Target, N-acetylneuraminate lyase from Octopus bimaculoides: MDSETDPNRFWISGVINSTSTPFLPNGDIDFSSFDIYIDFLVRSQVDNIFVNGTTGEGMALTIDERKLAAVGWINAARGKIKKVILHVGAANLRSSIELAKHAEAIGADAIACMCPTFYKPKNEEILTNYLSQVAAAAPSTPFFYYSIPYMTHVHCK

Starting design, a 67-residue minibinder: DDEDLALLGFWFDADGRPRLVQAMLARRDDDNLELVDEVRPPPDATVTVSVRRDGDDLEVDVSIEPN

The predicted pose of the binder on its target:
């Protein structure tokens, strides 16, 4: 990396695995499985992980469980996985801000949020204000917005 | 495994203004997302991001112009 360029420039490359947080029969998070799964991902040449994603799993956890899972995955990934990306999208803005603050405090490499599929904002200003406030809660952490590709168009000259 | 994702990575400068640092297209394959394409704007590029409503969906347009 060129040390004279933007030192805050963030890059994700390679394969990203969406982790599923395992639970014990009593309903508690099974932290003992995290290291085993990370070692499997490393052997499978997975470069990065995406934690608490929206594919039904992250939204099924309580805010406290999402925080505990995030800590567990970051600890298991340290020294083994290139980037840990934490999804911080939630049912309401206050919860997303809380998750984003926590993600930065525990050293996540990036946070991610998407447009809510259940309740769509009435206009772009409402969505922009929502995303900006979530990003501002973790000002030292790169922020990713993600969506279905046909709704996102990139034009280069 | 049937849905691609578009990811837009931003960093906010000291004035609180977003700067796009990476735009990615990723393909979902089971639990994995594989990078299909990406753009890493140069630091001095002009990046315009606009959002508009299209029916029930929001469309995001990103324009990257070198200086």
């Amino acid at each position: 990396m060129d040390s004279e360029t933007d030192p805050n420039r963030f890059w994700i490359s390679g394969v990203i695995n969406s982790t599923s947080t395992p639970f014990l029969p009593n309903g508690d998070i099974d932290f003992s499985s995290f290291d085993i799964y990370i070692d499997f991902l490393v052997r499978s040449q997975v470069d990065n992980i995406f934690v608490n994603g929206t594919t039904g799993e992250g939204m099924a956890l309580t805010i406290d469980e999402r925080k505990l899972a995030a800590v567990g995955w970051i600890n298991a990934a340290r020294g083994k996985i290139k980037k840990v990306i934490l999804h911080v999208g939630a049912a309401n803005l206050r919860s997303s801000i809380e998750l984003a603050k926590h993600a930065e405090a525990i050293g996540a490499d990036a946070i991610a949020c998407m447009c809510p599929t259940f309740y769509k904002p009435k206009n772009e200003e409402i969505l922009t204000n929502y995303l900006s406030q979530v990003a501002a809660a973790a000002p030292s952490t790169p922020f990713f917005y993600y969506s279905i590709p046909y709704m996102t168009h990139v034009h280069c000259k | 495994d049937d849905e691609d994702l578009a990811l837009l990575g931003f960093w906010f400068d000291a004035d609180g203004r977003p700067r796009l640092v990476q735009a990615m297209l990723a393909r979902r394959d089971d639990d994995n997302l594989e990078l299909v394409d990406e753009v890493r704007p140069p630091p001095d590029a002009t990046v315009t991001v606009s959002v508009r409503r299209d029916g029930d969906d929001l469309e995001v347009d990103v324009s990257i112009e070198p200086n």

The site consists largely of target strands that pair with the binder through backbone hydrogen bonds. Binder strand 1 runs along target F143 to S147, strand 5 follows target M151 to K157, and strand 3 and its preceding loop meet target I16 and S18. All structures and binding effects described here are computed, and none is measured.

## Variant 1

The binder receives L7->F + V21->I + D30->G. Originally, L7 rests against target Y146, V21 grazes target F10 and W11, and D30 has no stable contact. For this variant, predicted binding improves greatly, and it becomes the current lead.

F7 spans target F144 and Y146, while I21 reaches target P7 and forms a backbone hydrogen bond to target W11. Broader nonpolar contact plausibly helps, although the individual contributions are not separated.

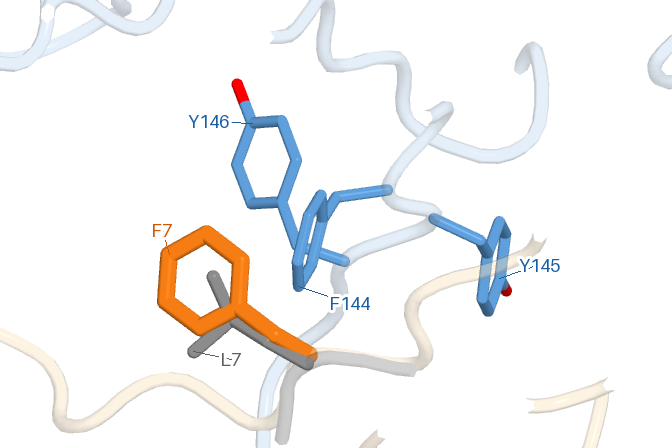
L7->F, with the old side chain gray, the new one orange, and target F144, Y145 and Y146 blue. In every panel, a dashed line is a polar contact in that particular model; the discussion ignores those that don't recur across predictions.

## Variant 2

E3->V + F7->V + V60->R alters residues that touch target I148, the F144/Y146 pair and Y145, respectively. Binding is predicted to be much weaker.

No reliable pose emerges. Valine may be too short to span the aromatic pair, and arginine may fit poorly beside target Y145.

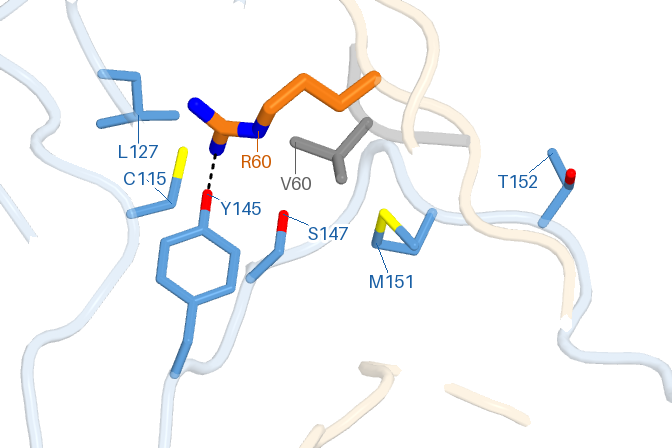
V60->R near target L127, Y145 and T152.

## Variant 3

In F7->L + V60->T + I64->L, the outgoing side chains contact target F144/Y146, Y145 and C156. The predicted effect on affinity is a steep decline from the current lead.

The binder cannot be placed with confidence. Together, these modest changes may weaken nonpolar packing on both strands 1 and 5.

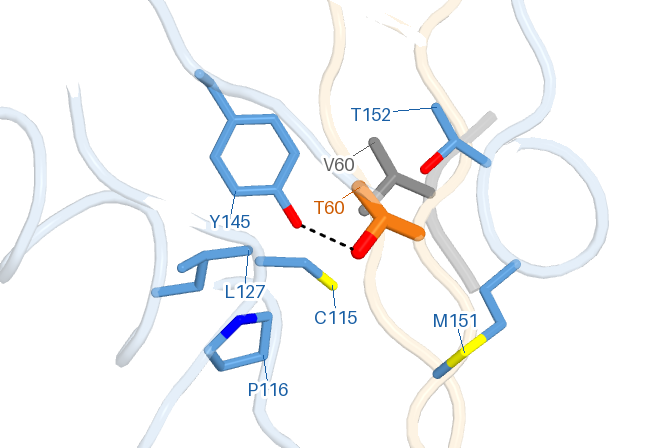
V60->T near target C115, L127 and Y145.

## Variant 4

F7->M + R53->E replaces the ring lying on target F144 and Y146 and an arginine skimming target K120 and P121. The computed affinity trails that of the current lead.

M7 keeps both aromatic partners, and E53 brushes target K122. A flexible chain may pack less effectively than a ring, but the charge reversal could also matter.

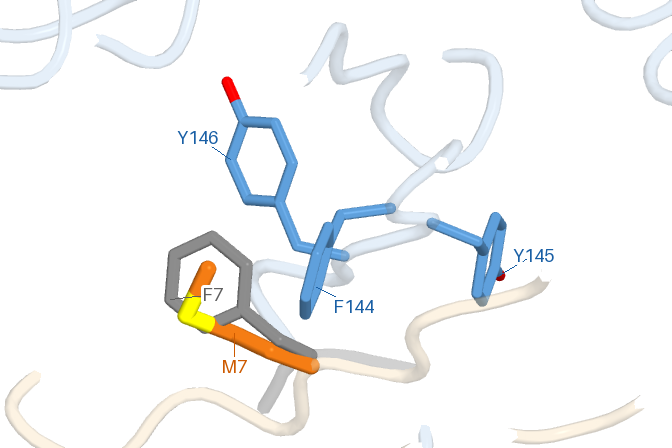
F7->M beside target F144, Y145 and Y146.

## Variant 5

F7->L + I21->V restores two starting residues where the current lead contacts target F144, Y146 and P7. The binder is then expected to bind far more loosely.

L7 loses target F144, and V21 trades target P7 for F10. Only G30 now differs from the start, so the gain in variant 1 appears to require F7, I21 or both.

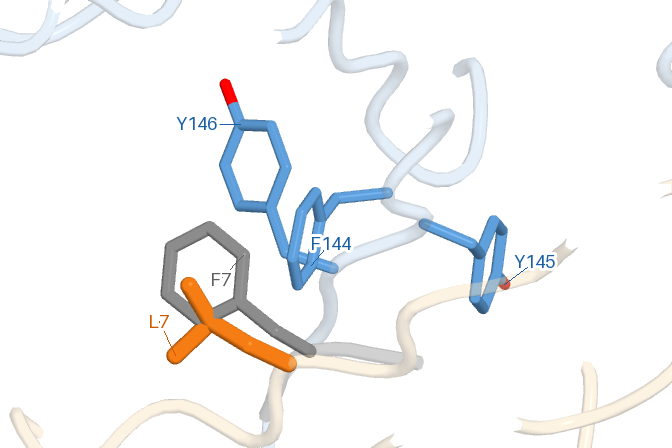
F7->L beside target F144, Y145 and Y146.

## Variant 6

Before L5->F + A23->V + L58->V, binder L5 contacts target Y146, A23 grazes target V154, and L58 lies against target C115 and P121. Modelled binding falls below that of the current lead.

F5 and V23 find no new partners, V58 switches to target L127, and binder R28 loses its hydrogen bond to target T55. Shorter reach at position 58 is one possible cause.

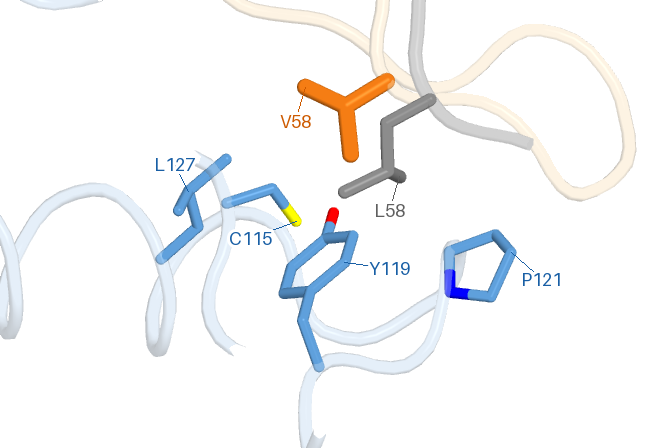
L58->V among target C115, P121 and L127.

## Variant 7

L33->W + I64->T + P66->D changes L33, which pairs with target I16, and P66, which skims target K157. It also replaces I64, which touches target C156 and shares backbone bonds with target H155 and K157. Predicted binding deteriorates sharply.

The pose shifts. W33 still holds target I16, but T64 and D66 make no lasting contact, suggesting that the more polar end of strand 5 comes loose.

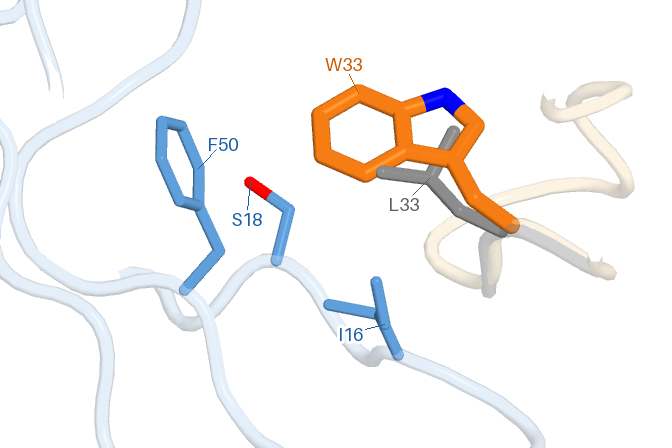
L33->W near target I16, S18 and F50.

## Variant 8

I21->V + L33->A shortens side chains resting on target P7 and I16. Computed binding after these substitutions is much weaker.

V21 retains only glancing contacts, and A33 keeps its backbone bond to target I16 without the packing. Removing nonpolar bulk at either position may account for the loss.

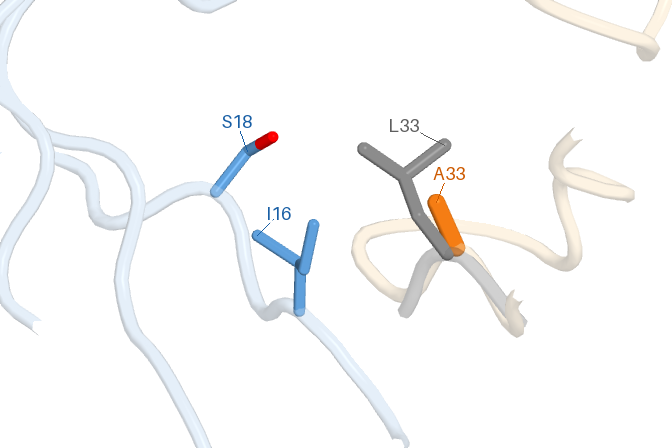
L33->A beside target I16 and S18.

## Variant 9

G9->A + W11->F affects a glycine lightly touching target F143 and F144 and a tryptophan against target T5, P7 and P142. The prediction is a large decline in affinity from the current lead.

A9 meets target F144, and F11 contacts target P7 and S140 to P142, while binder I21 loses target P7. These contacts do not readily explain so large a drop.

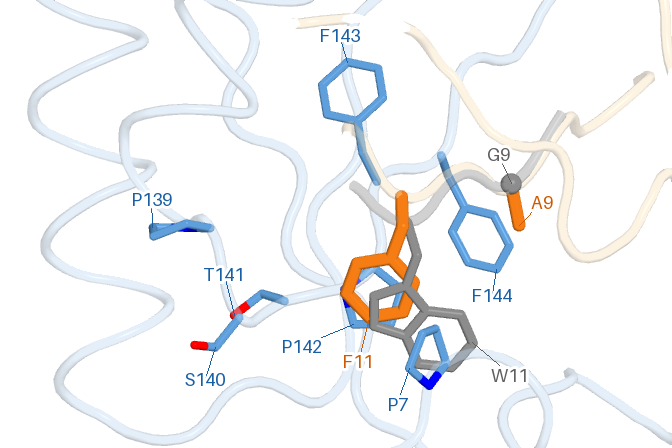
G9->A + W11->F near target P7, P142 and F144.

## Variant 10

F7->D + L33->I replaces the ring on target F144 and Y146 and the leucine on target I16. The expected affinity lies far below that of the current lead.

The model yields no dependable pose. Placing a carboxylate against two aromatic rings is a likely liability, though I33 may contribute.

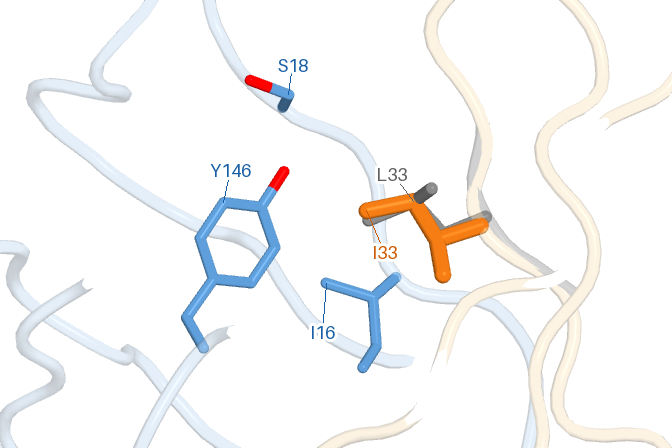
L33->I near target I16, S18 and Y146.

## Variant 11

In W11->R + L35->I, the outgoing tryptophan contacts target T5, P7 and P142, and the leucine only brushes target I12 to G14 and I16. The binder is predicted to bind more tightly, and both substitutions enter the current lead.

R11 keeps target P142 and hydrogen-bonds to the target S140 backbone. I35 settles against target I12 and S13, and binder F12 gains target A136 and P139. The new polar bond, the closer packing or both could be responsible.

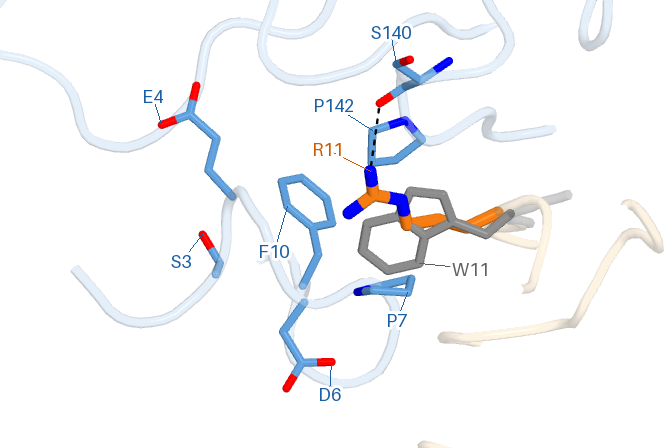
W11->R near target P7, S140 and P142.

## Variant 12

F10->Y + P41->I changes a residue whose backbone pairs with target F143 and a loop proline without a steady partner. Predicted binding trails that of the current lead by a wide margin.

No pose is reliable enough to interpret. The added hydroxyl may be hard to bury, or the proline may be needed to shape the loop.

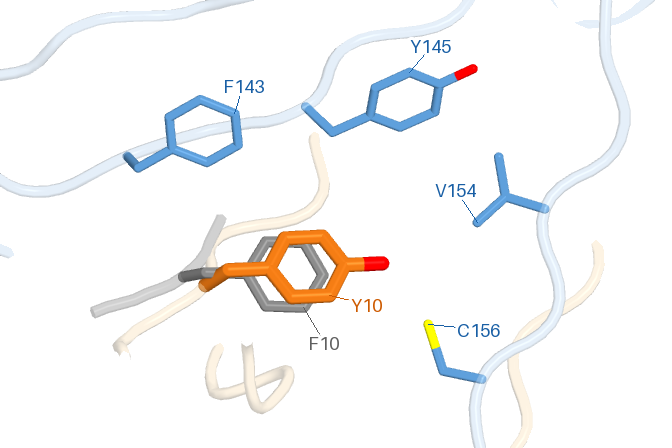
F10->Y among target F143, Y145, V154 and C156.

## Variant 13

D4->Y + M24->I replaces an aspartate against target P149 and a methionine against target I12 and F144. For this variant, modelled binding deteriorates.

Both new residues make only marginal contact. Branched isoleucine may lack the reach of methionine, and the larger tyrosine apparently offers no compensation.

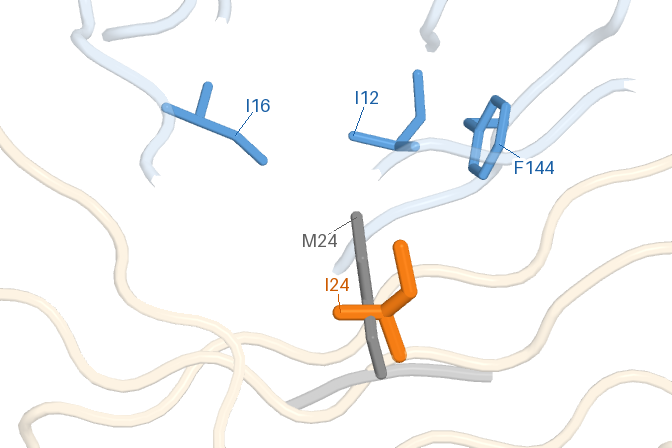
M24->I near target I12, I16 and F144.

## Variant 14

R11->W + V60->L removes the arginine bonded to target S140 and enlarges the valine on target Y145. Binding is computed to be weaker.

L60 adds target T152. Binder W11 contacts target P7 and S140 to P142 without the hydrogen bond, and binder F12 loses target A136 and P139. This fits a useful role for R11, although L60 could share the cost.

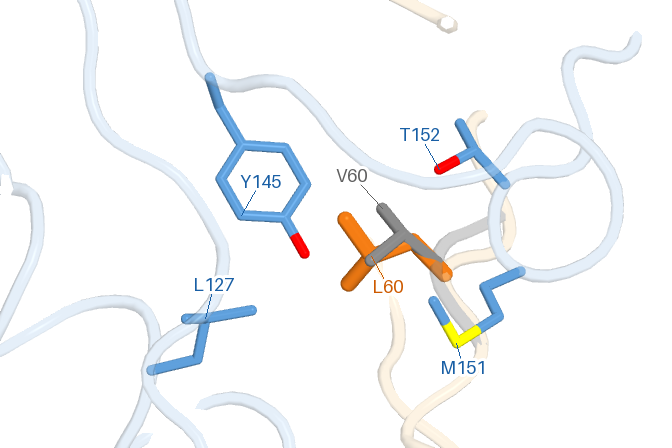
V60->L near target L127, Y145 and T152.

## Variant 15

D4->Y + F10->Y + P41->I alters the partners of target P149 and F143, along with the proline that has no stable contact. The predicted result is a large decline in affinity.

As in variant 12, the pose is uncertain. The two shared substitutions probably suffice for the loss, and Y4 does not offset it.

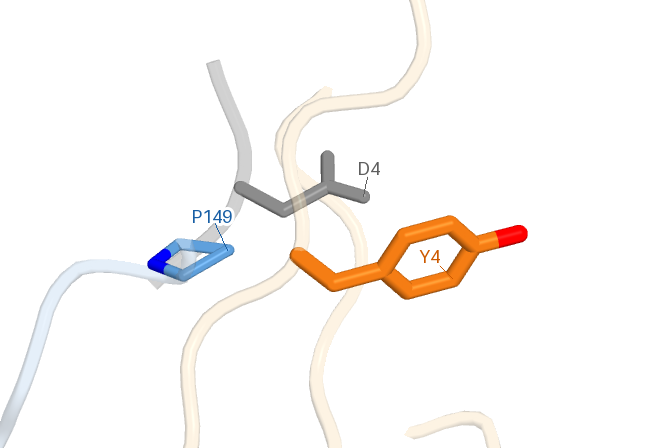
D4->Y beside target P149.

## Variant 16

Before R28->A + N32->R + E38->K, binder R28 hydrogen-bonds to target T55, N32 bonds to target N17 and touches target V15, and E38 grazes target I12. The computed affinity falls far short of that of the current lead.

Both hydrogen bonds disappear, as does that between binder I21 and target W11. R32 keeps target V15 and K38 reaches target W11, but this packing seemingly cannot replace the polar contacts.

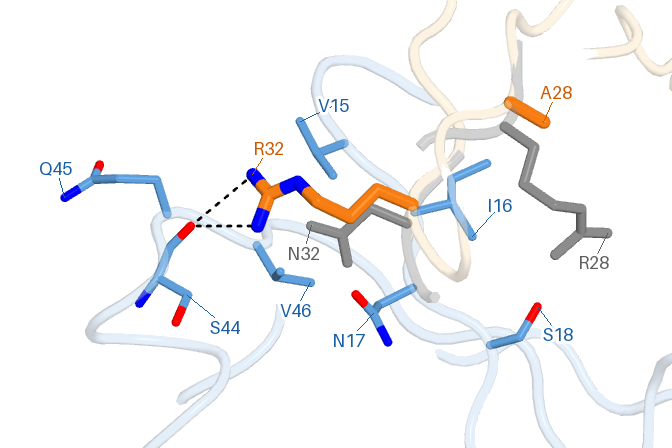
R28->A + N32->R near target V15, N17 and V46.

## Variant 17

L5->A + F10->Y trims the side chain on target Y146 and adds a hydroxyl to the residue paired with target F143. The binder is expected to bind much more loosely.

Both contacts persist, but the pose moves, and binder D4 and L25 lose target P149. Either substitution may disturb how strand 1 sits.

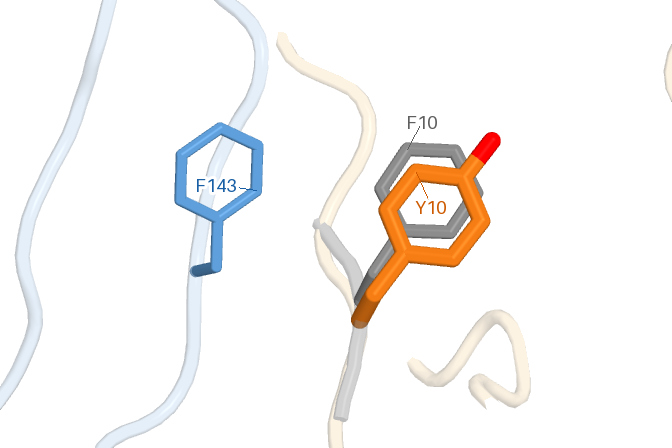
F10->Y beside target F143.

## Variant 18

F10->Y + D15->A combines the same change opposite target F143 with one at a loop residue lacking steady contact. Predicted binding trails that of the current lead.

Y10 keeps its backbone bond and binder F7 gains target F50, so the contacts leave the decline unexplained. Every variant containing Y10 fares worse, which casts suspicion on the hydroxyl, though it is never tested alone.

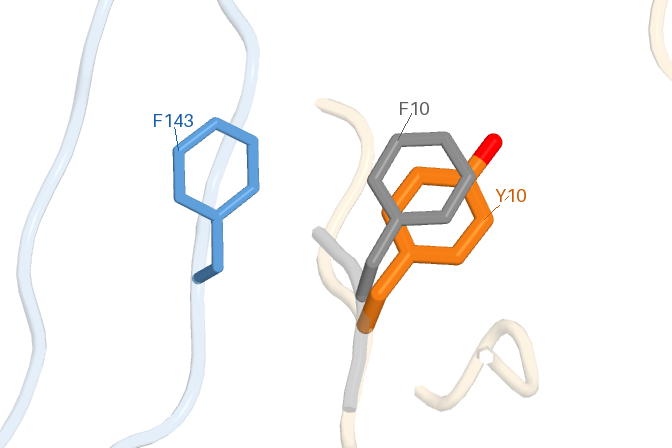
F10->Y next to target F143.

## Variant 19

F7->I + A23->V + R53->Q replaces the ring on target F144 and Y146, an alanine skimming target V154, and an arginine bonded to the target K120 backbone. Predicted binding deteriorates greatly.

No trustworthy pose is found. Loss of the ring is a plausible contributor, consistent with the other variants that replace F7.

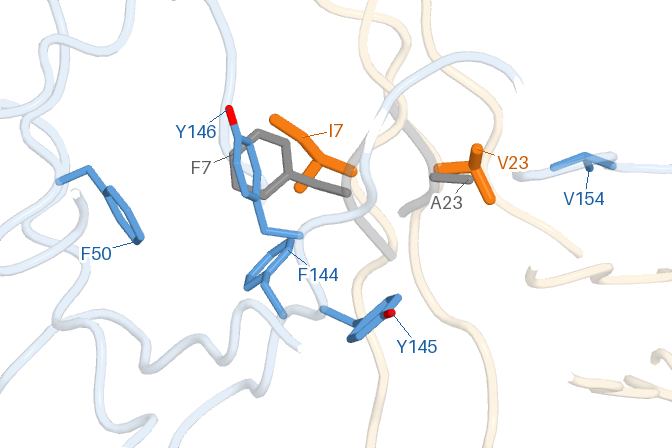
F7->I + A23->V near target F144, Y146 and V154.

## Final design

The best design is variant 11, which carries L7->F + W11->R + V21->I + D30->G + L35->I. Its interface is modelled with confidence, and it is predicted to bind far more strongly than the starting design.

Final sequence: DDEDLAFLGFRFDADGRPRLIQAMLARRDGDNLEIVDEVRPPPDATVTVSVRRDGDDLEVDVSIEPN

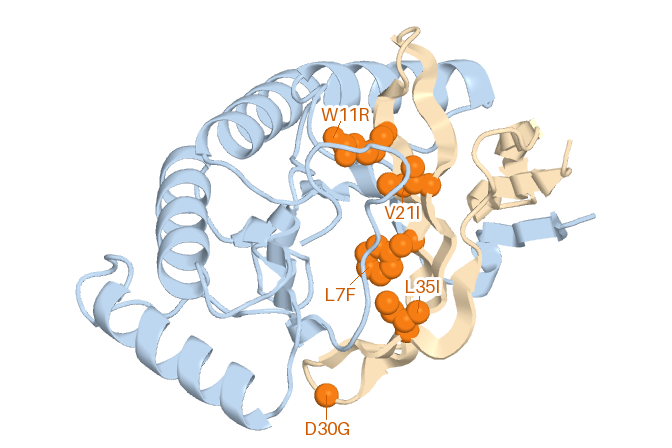
The final complex, with the target pale blue, the binder pale orange, and side chains that differ from the start as orange spheres.

The predictions favor a binder that pairs its backbone with the target through positions 6, 8 and 10, positions 31 and 33, and positions 60, 62 and 64. On this framework they favor well-fitted nonpolar side chains: aromatic F7 across target F144 and Y146, I21 and I35 along target F10 to S13, and the long M24 between target I12 and F144. The best design also retains binder L5, L33, L58, V60 and I64. The favored polar residues have specific hydrogen-bond partners, namely R11 with the target S140 backbone, R28 with target T55, and N32 with target N17.

The predictions disfavor replacing the ring at binder position 7, shortening the nonpolar side chains, placing polar or charged residues at 60 or 64, introducing tyrosine at 10, and giving up hydrogen bonds for extra packing. Because every variant combines substitutions, each preference at a single position remains an inference.